The starting design is a 63-residue minibinder with two helices, and the prediction cannot settle on how it sits against its target, a PCRF domain-containing protein from Nitrospirales. All the structures and binding outcomes here come from computation, and none has been measured.

Target sequence, possibly a single domain: MDEQDLGVDKMSIDLKQHVQTLTEHMENFHQALETKAREIEISGGDQEIVGKLIMGTDAMKDSANIYLSWARHYVKLSDGGASEADEGEEDSADFQF

Starting binder: VSSDILAQIASLVINFFKELKEIFRKIRDKALGGDDEEEEEEEEEFEEEMEEALERFLRWLFS

The predicted pose of the binder on its target:
């Protein structure tokens, strides 16, 4: 009875799960780049590459926020605008760095 | 700089954009049912921005 028996909530839940996966993927990508930079430093690698990774991560952050905005837009369209409130994104809407 | 390390970084970035495009397409397809022309225009702009971001990053990385 917690499901409310609406019948179409599965599609909305699937879309919200995909948006969450997208958000996690962007966070994992940022961490993967930082981890790779640290591996290069530890193994005595080229510091020029470390600098490029840091600068490239900053540029990608802006693109990631655009992707999140598009993904949330599509979720709102699929929900018919029912949960258009900014309840779940006000803190992490800007993919902070 | 080792070209093996550059290749690893490029693979990370390419994989990320591939997976990002795949997840975004799944969201779009489920939200739209596939054939809304207005959403198709927004989608094309989004894909162009993704491809430009990937190209800029790879060009900069290998420059």
């Amino acid at each position: 009875m917690d499901e409310q028996d609406l019948g179409v909530d599965k599609m909305s839940i699937d879309l919200k799960q995909h948006v969450q996966t997208l958000t996690e993927h962007m966070e994992n990508f940022h961490q993967a780049l930082e981890t790779k930079a640290r591996e290069i430093e530890i193994s005595g690698g080229d510091q020029e590459i470390v600098g490029k990774l840091i600068m490239g991560t900053d540029a990608m952050k802006d693109s990631a926020n655009i992707y999140l905005s598009w993904a949330r837009h599509y979720v709102k369209l699929s929900d018919g605008g029912a949960s258009e409130a900014d309840e779940g994104e006000e803190d992490s809407a800007d993919f902070q760095f | 700089v080792s070209s093996d390390i550059l290749a690893q970084i490029a693979s990370l970035v390419i994989n990320f954009f591939k997976e990002l495009k795949e997840i975004f397409r799944k969201i779009r397809d489920k939200a739209l049912g596939g054939d809304d022309e207005e959403e198709e225009e927004e989608e094309e702009e989004f894909e162009e921005e993704m491809e430009e971001a990937l190209e800029r990053f790879l060009r900069w990385l290998f420059s």

Each step mutates the reference, meaning the best design so far, and is judged against it. Mutations are always in the binder.

Step 1, F16L/F17L, exchanges two neighboring rings in helix 1, neither with known partners, for leucines. The pair is predicted to be deleterious and is dropped. Lost hydrophobic bulk may be responsible, though there is no reliable pose to check this against.

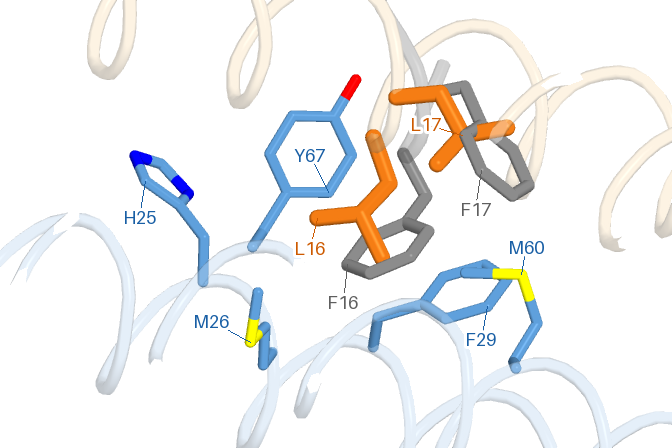
F16L/F17L near target His25, Met26, Phe29, Met60 and Tyr67, with old side chains gray, new ones orange and target residues blue. In every panel, a dashed line is a polar contact in that particular model; the text counts only contacts that most of the models share.

Step 2, I23V/L32M, shortens one helix 1 side chain and makes another more flexible. The predicted effect is neutral, so the reference stays. Both swaps preserve hydrophobic character, and the binder remains unplaced.

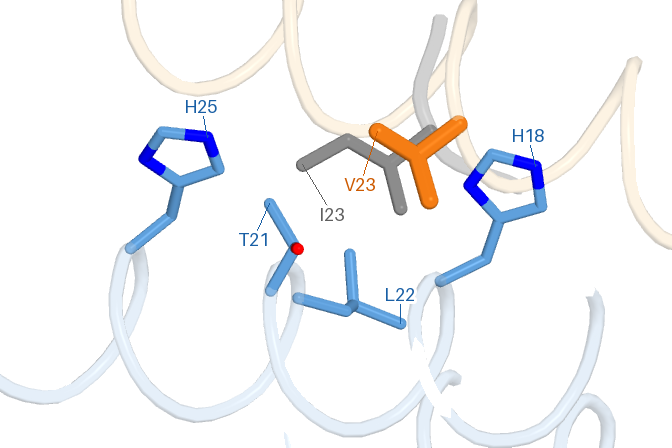
I23V beside target His18, Thr21, Leu22 and His25.

In step 3, F46W enlarges an aromatic ring in helix 2. This is predicted to make no real difference and is not kept. Extra ring surface here seems insufficient to anchor the binder.

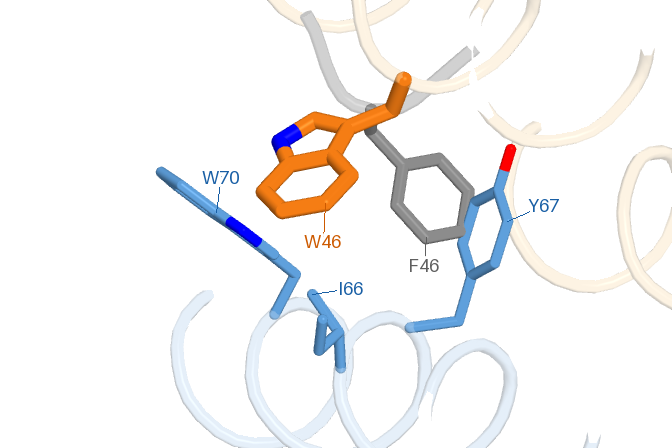
F46W with target Ile66, Tyr67 and Trp70.

Step 4, Q8D/E19L, adds an acid at one point on helix 1 and replaces one with leucine at another. The prediction is neutral, with no settled interface to interpret, and both are set aside.

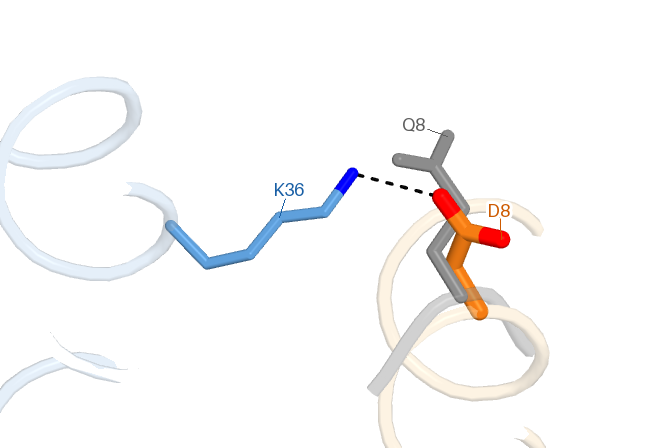
Q8D next to target Lys36.

Step 5, Q8Y/E19K, gives the same positions a ring and a positive charge. These too are predicted to be neutral and are left behind. Neither site appears decisive while the binder lacks a defined seat.

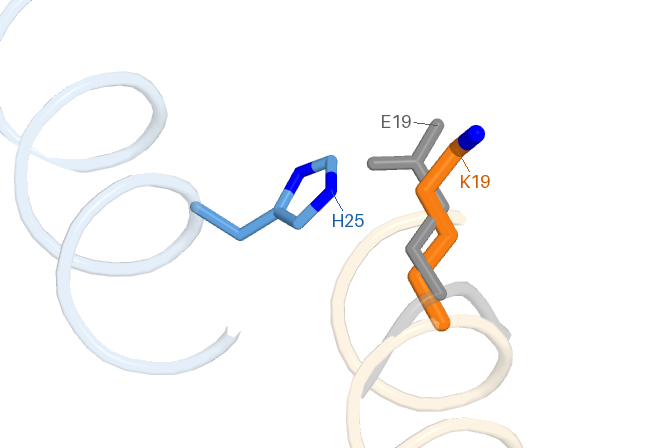
E19K next to target His25.

Step 6, A31I/E42P/F46H, adds bulk to helix 1 and puts a proline and a polar ring into helix 2. The trio is predicted to be deleterious and is discarded. Proline, which lacks the backbone hydrogen a helix needs, is a plausible but unproven cause.

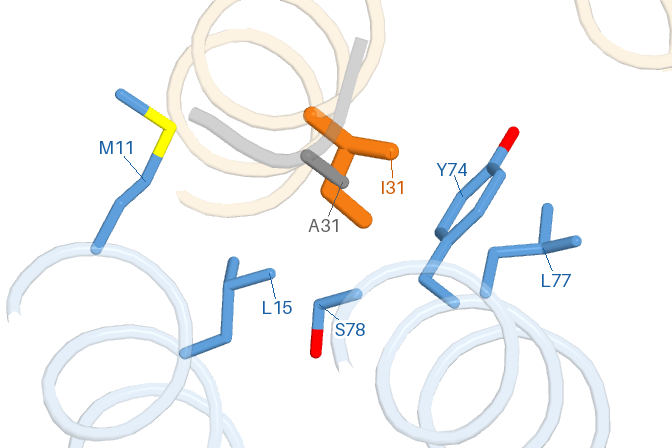
A31I among target Met11, Leu15, Tyr74, Leu77 and Ser78.

Step 7, E19Q/F46L/E51K, makes the binder less negative and trades a ring for leucine. In the prediction this is neutral, leaving the pose uncertain and the reference unchanged.

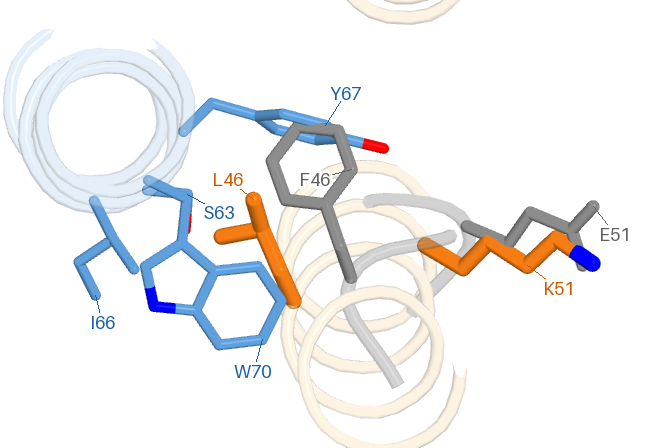
F46L/E51K with target Ser63, Ile66, Tyr67 and Trp70.

Step 8, L20F/I23W/F46Y, introduces two large rings in helix 1 and a hydroxyl in helix 2. It is predicted to be deleterious, and the starting design remains the reference. Crowding is possible, but no dependable contacts show it.

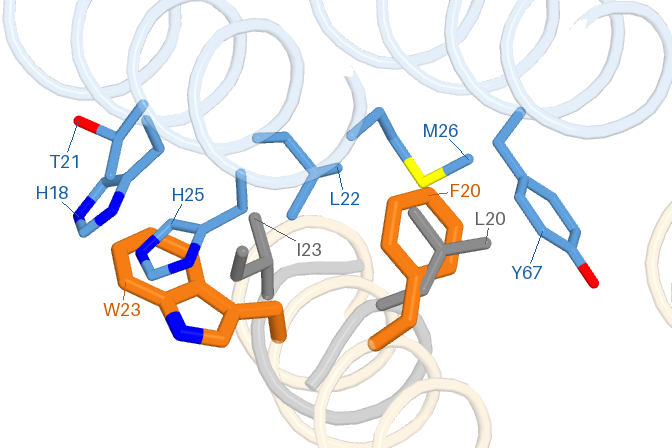
L20F/I23W with target His18, Thr21, Leu22, His25, Met26 and Tyr67.

Step 9, I5T/F46L/W60F, shrinks three side chains that have no assignable partners. The combination is predicted to be beneficial and becomes the reference, now with a defined pose. Binder Thr5 rests on target Ile40, and binder Leu46 on target Tyr67. Binder Phe60 lies against target Lys52 and Met55, with a backbone hydrogen bond to that lysine. Smaller side chains may let the helices seat more closely. No single mutation can take the credit, and F46L also appears in the neutral step 7.

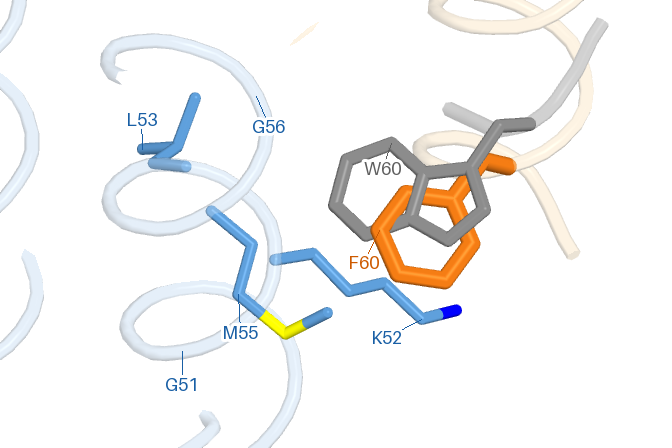
W60F with target Gly51, Lys52, Leu53, Met55 and Gly56.

Step 10 is F16L/E47P/S63N. Binder Phe16 nestles among target His25, Met26, Phe29 and Ala64, binder Glu47 grazes target Tyr67, and the binder's terminal Ser63 hydrogen-bonds to target Lys52. The mutations are predicted to be deleterious and are rejected. The pose becomes uncertain again, perhaps because leucine underfills the ring's site, because proline distorts helix 2, or because the terminal bond is disturbed.

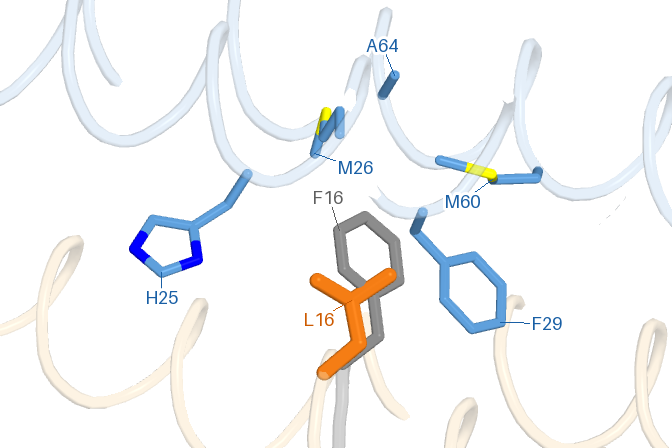
F16L among target His25, Met26, Phe29, Met60 and Ala64.

Step 11, E42V/E47D/A53R, alters helix 2, where Glu42 and Ala53 have no lasting partners and Glu47 only brushes target Tyr67. Predicted to be beneficial, all three are carried forward. Binder Val42 meets target Tyr74, binder Arg53 just reaches target Ser63 and Tyr67, and binder Asp47 makes no persistent contact. Helix 1 also adjusts: binder Ile27, for example, moves from target Ala71 to Tyr74. Nonpolar cover for that tyrosine may explain the gain, although the mutations are not separated.

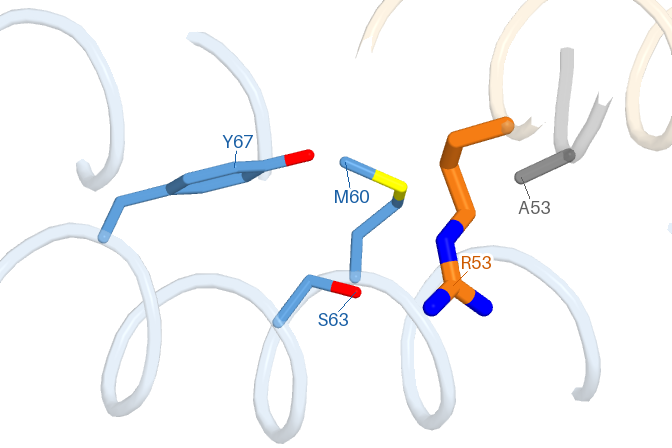
A53R with target Met60, Ser63 and Tyr67.

In step 12, L20V shortens a helix 1 residue lying against target Leu22 and Tyr67. The change is predicted to be neutral and is not adopted. Valine keeps both partners while contacts elsewhere come and go, suggesting that either aliphatic side chain serves.

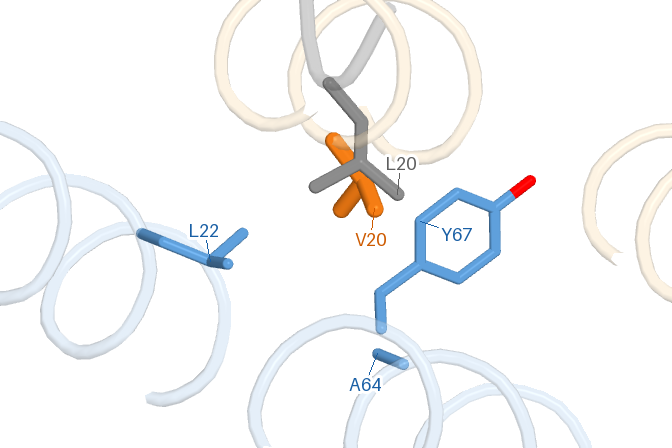
L20V with target Leu22, Ala64 and Tyr67.

Step 13, E39A, removes a helix 2 acid that has no consistent contact with the target. This lone mutation is predicted to be beneficial and joins the reference. Binder Ala39 sits against target Tyr74, while farther away binder Val1, Leu12 and Phe16 pick up target Ile40, Lys36 and Ala64, respectively, and a few other contacts lapse. A methyl group probably suits the aromatic ring better than a carboxylate does. Alanine may also steady this very acidic stretch of helix by easing charge repulsion.

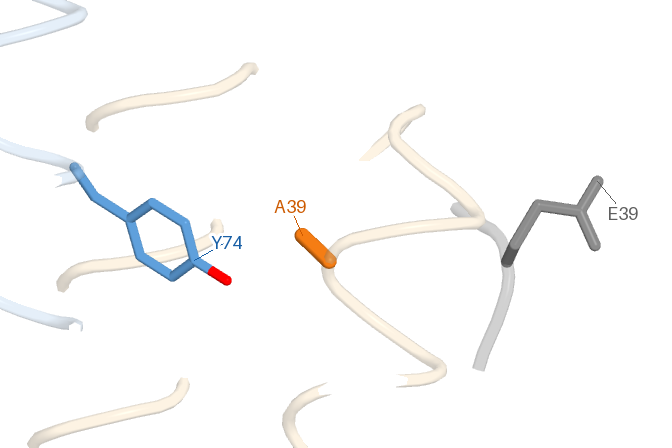
E39A beside target Tyr74, with the old binder laid onto the new pose.

Step 14 brings Q8E/V13S to helix 1. Binder Gln8 hydrogen-bonds to target Lys36, and binder Val13 touches target Phe29, Leu33 and Met60. Together the mutations are predicted to be beneficial, and both are kept. Glu8 forms a salt bridge with the lysine, while Ser13 retains only the phenylalanine. Charge pairing could account for the gain; the contacts do not explain why serine would help on so hydrophobic a patch.

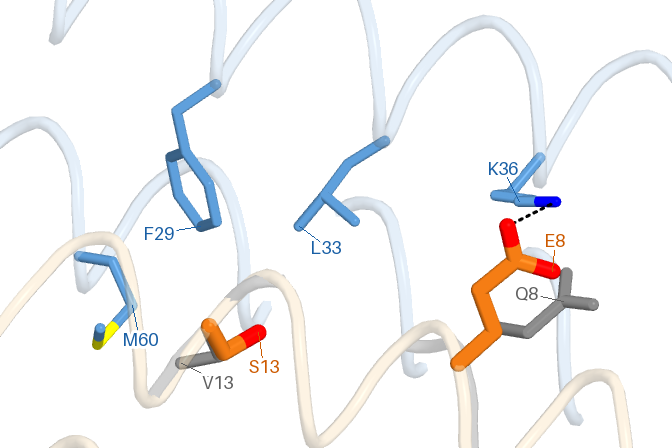
Q8E/V13S with target Phe29, Leu33, Lys36 and Met60.

Step 15 is E19D/R53A. Binder Glu19 leans on target His25, and binder Arg53 by now hydrogen-bonds to target Ser63 and the backbone of target Ala59. The outcome is predicted to be neutral, so the reference holds. Asp19 keeps the histidine, whereas Ala53 loses both bonds. New contacts from binder Phe57 and Leu61 to target Leu33 and Leu53 may compensate, or those bonds may be worth little.

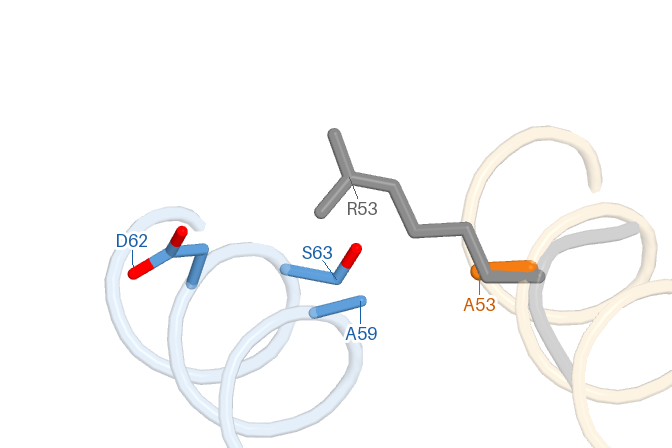
R53A with target Ala59, Asp62 and Ser63.

Step 16 is V1P/E8Q/L20V. At the binder's tip, Val1 touches target Ile40; binder Glu8 pairs with target Lys36, and binder Leu20 contacts target Leu22, Ala64 and Tyr67. The set is predicted to be beneficial and is retained. Binder Pro1 spans target Ile40 and Ile49, Gln8 returns to a hydrogen bond with the lysine, and Val20 gives up the alanine. Binder Phe16 and Ile23 gain target Met60 and His18, respectively. Proline at the chain's start may add hydrophobic contact without interrupting a helix, though its share is unknown. The salt bridge appears dispensable.

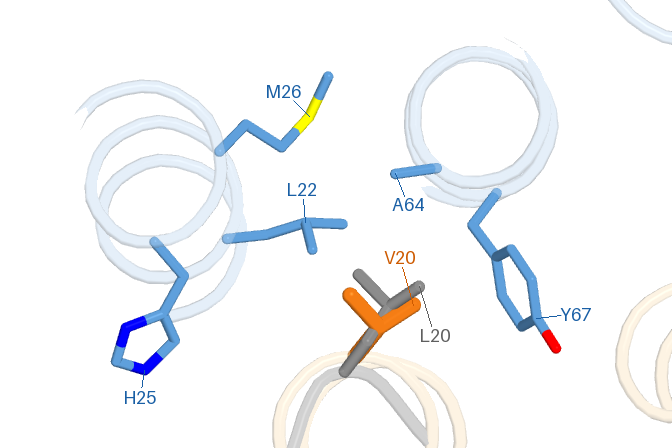
L20V with target Leu22, His25, Met26, Ala64 and Tyr67.

This reference is the best design overall and is predicted to be far better than the start. It carries V1P/I5T/V13S/L20V/E39A/E42V/F46L/E47D/A53R/W60F.

Final binder: PSSDTLAQIASLSINFFKEVKEIFRKIRDKALGGDDEEAEEVEEELDEEMEERLERFLRFLFS

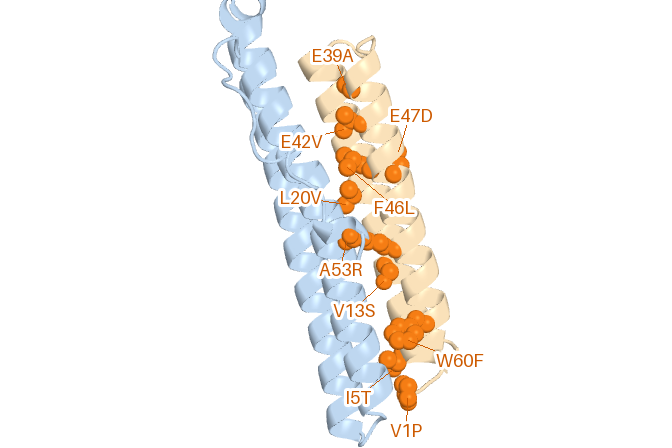
The whole final complex, with the target pale blue, the binder pale orange and side chains that differ from the start as orange spheres.

For this target, the predictions favor a long, mostly hydrophobic face built from both binder helices. On helix 1, aromatic Phe16 sits among target His25, Met26, Phe29, Met60 and Ala64. To one side, aliphatic binder Ile9 and Leu12 cover target Leu33; to the other, binder Val20, Ile23 and Ile27 cover the surface around target His18 and Leu22. On helix 2, Leu46, Met50 and Leu54 line the patch around target Met60 and Tyr67, and binder Phe57 and Phe60 meet target Leu53 and Lys52.

At the ends of this face, the favored designs have compact, uncharged residues: binder Pro1 and Thr5 at target Ile40, binder Val42 now at target Trp70, and binder Ala39 at target Tyr74, the only gain traced to one mutation. Polar groups supplement the packing, with glutamine or glutamate at binder position 8 for target Lys36, and binder Asp47 now hydrogen-bonding to target Tyr67.

The predictions disfavor glutamate at binder position 39. With less certainty, since each is tried only in combination, they also argue against proline inside helix 2, leucine in place of binder Phe16, and large rings at binder positions 20 and 23.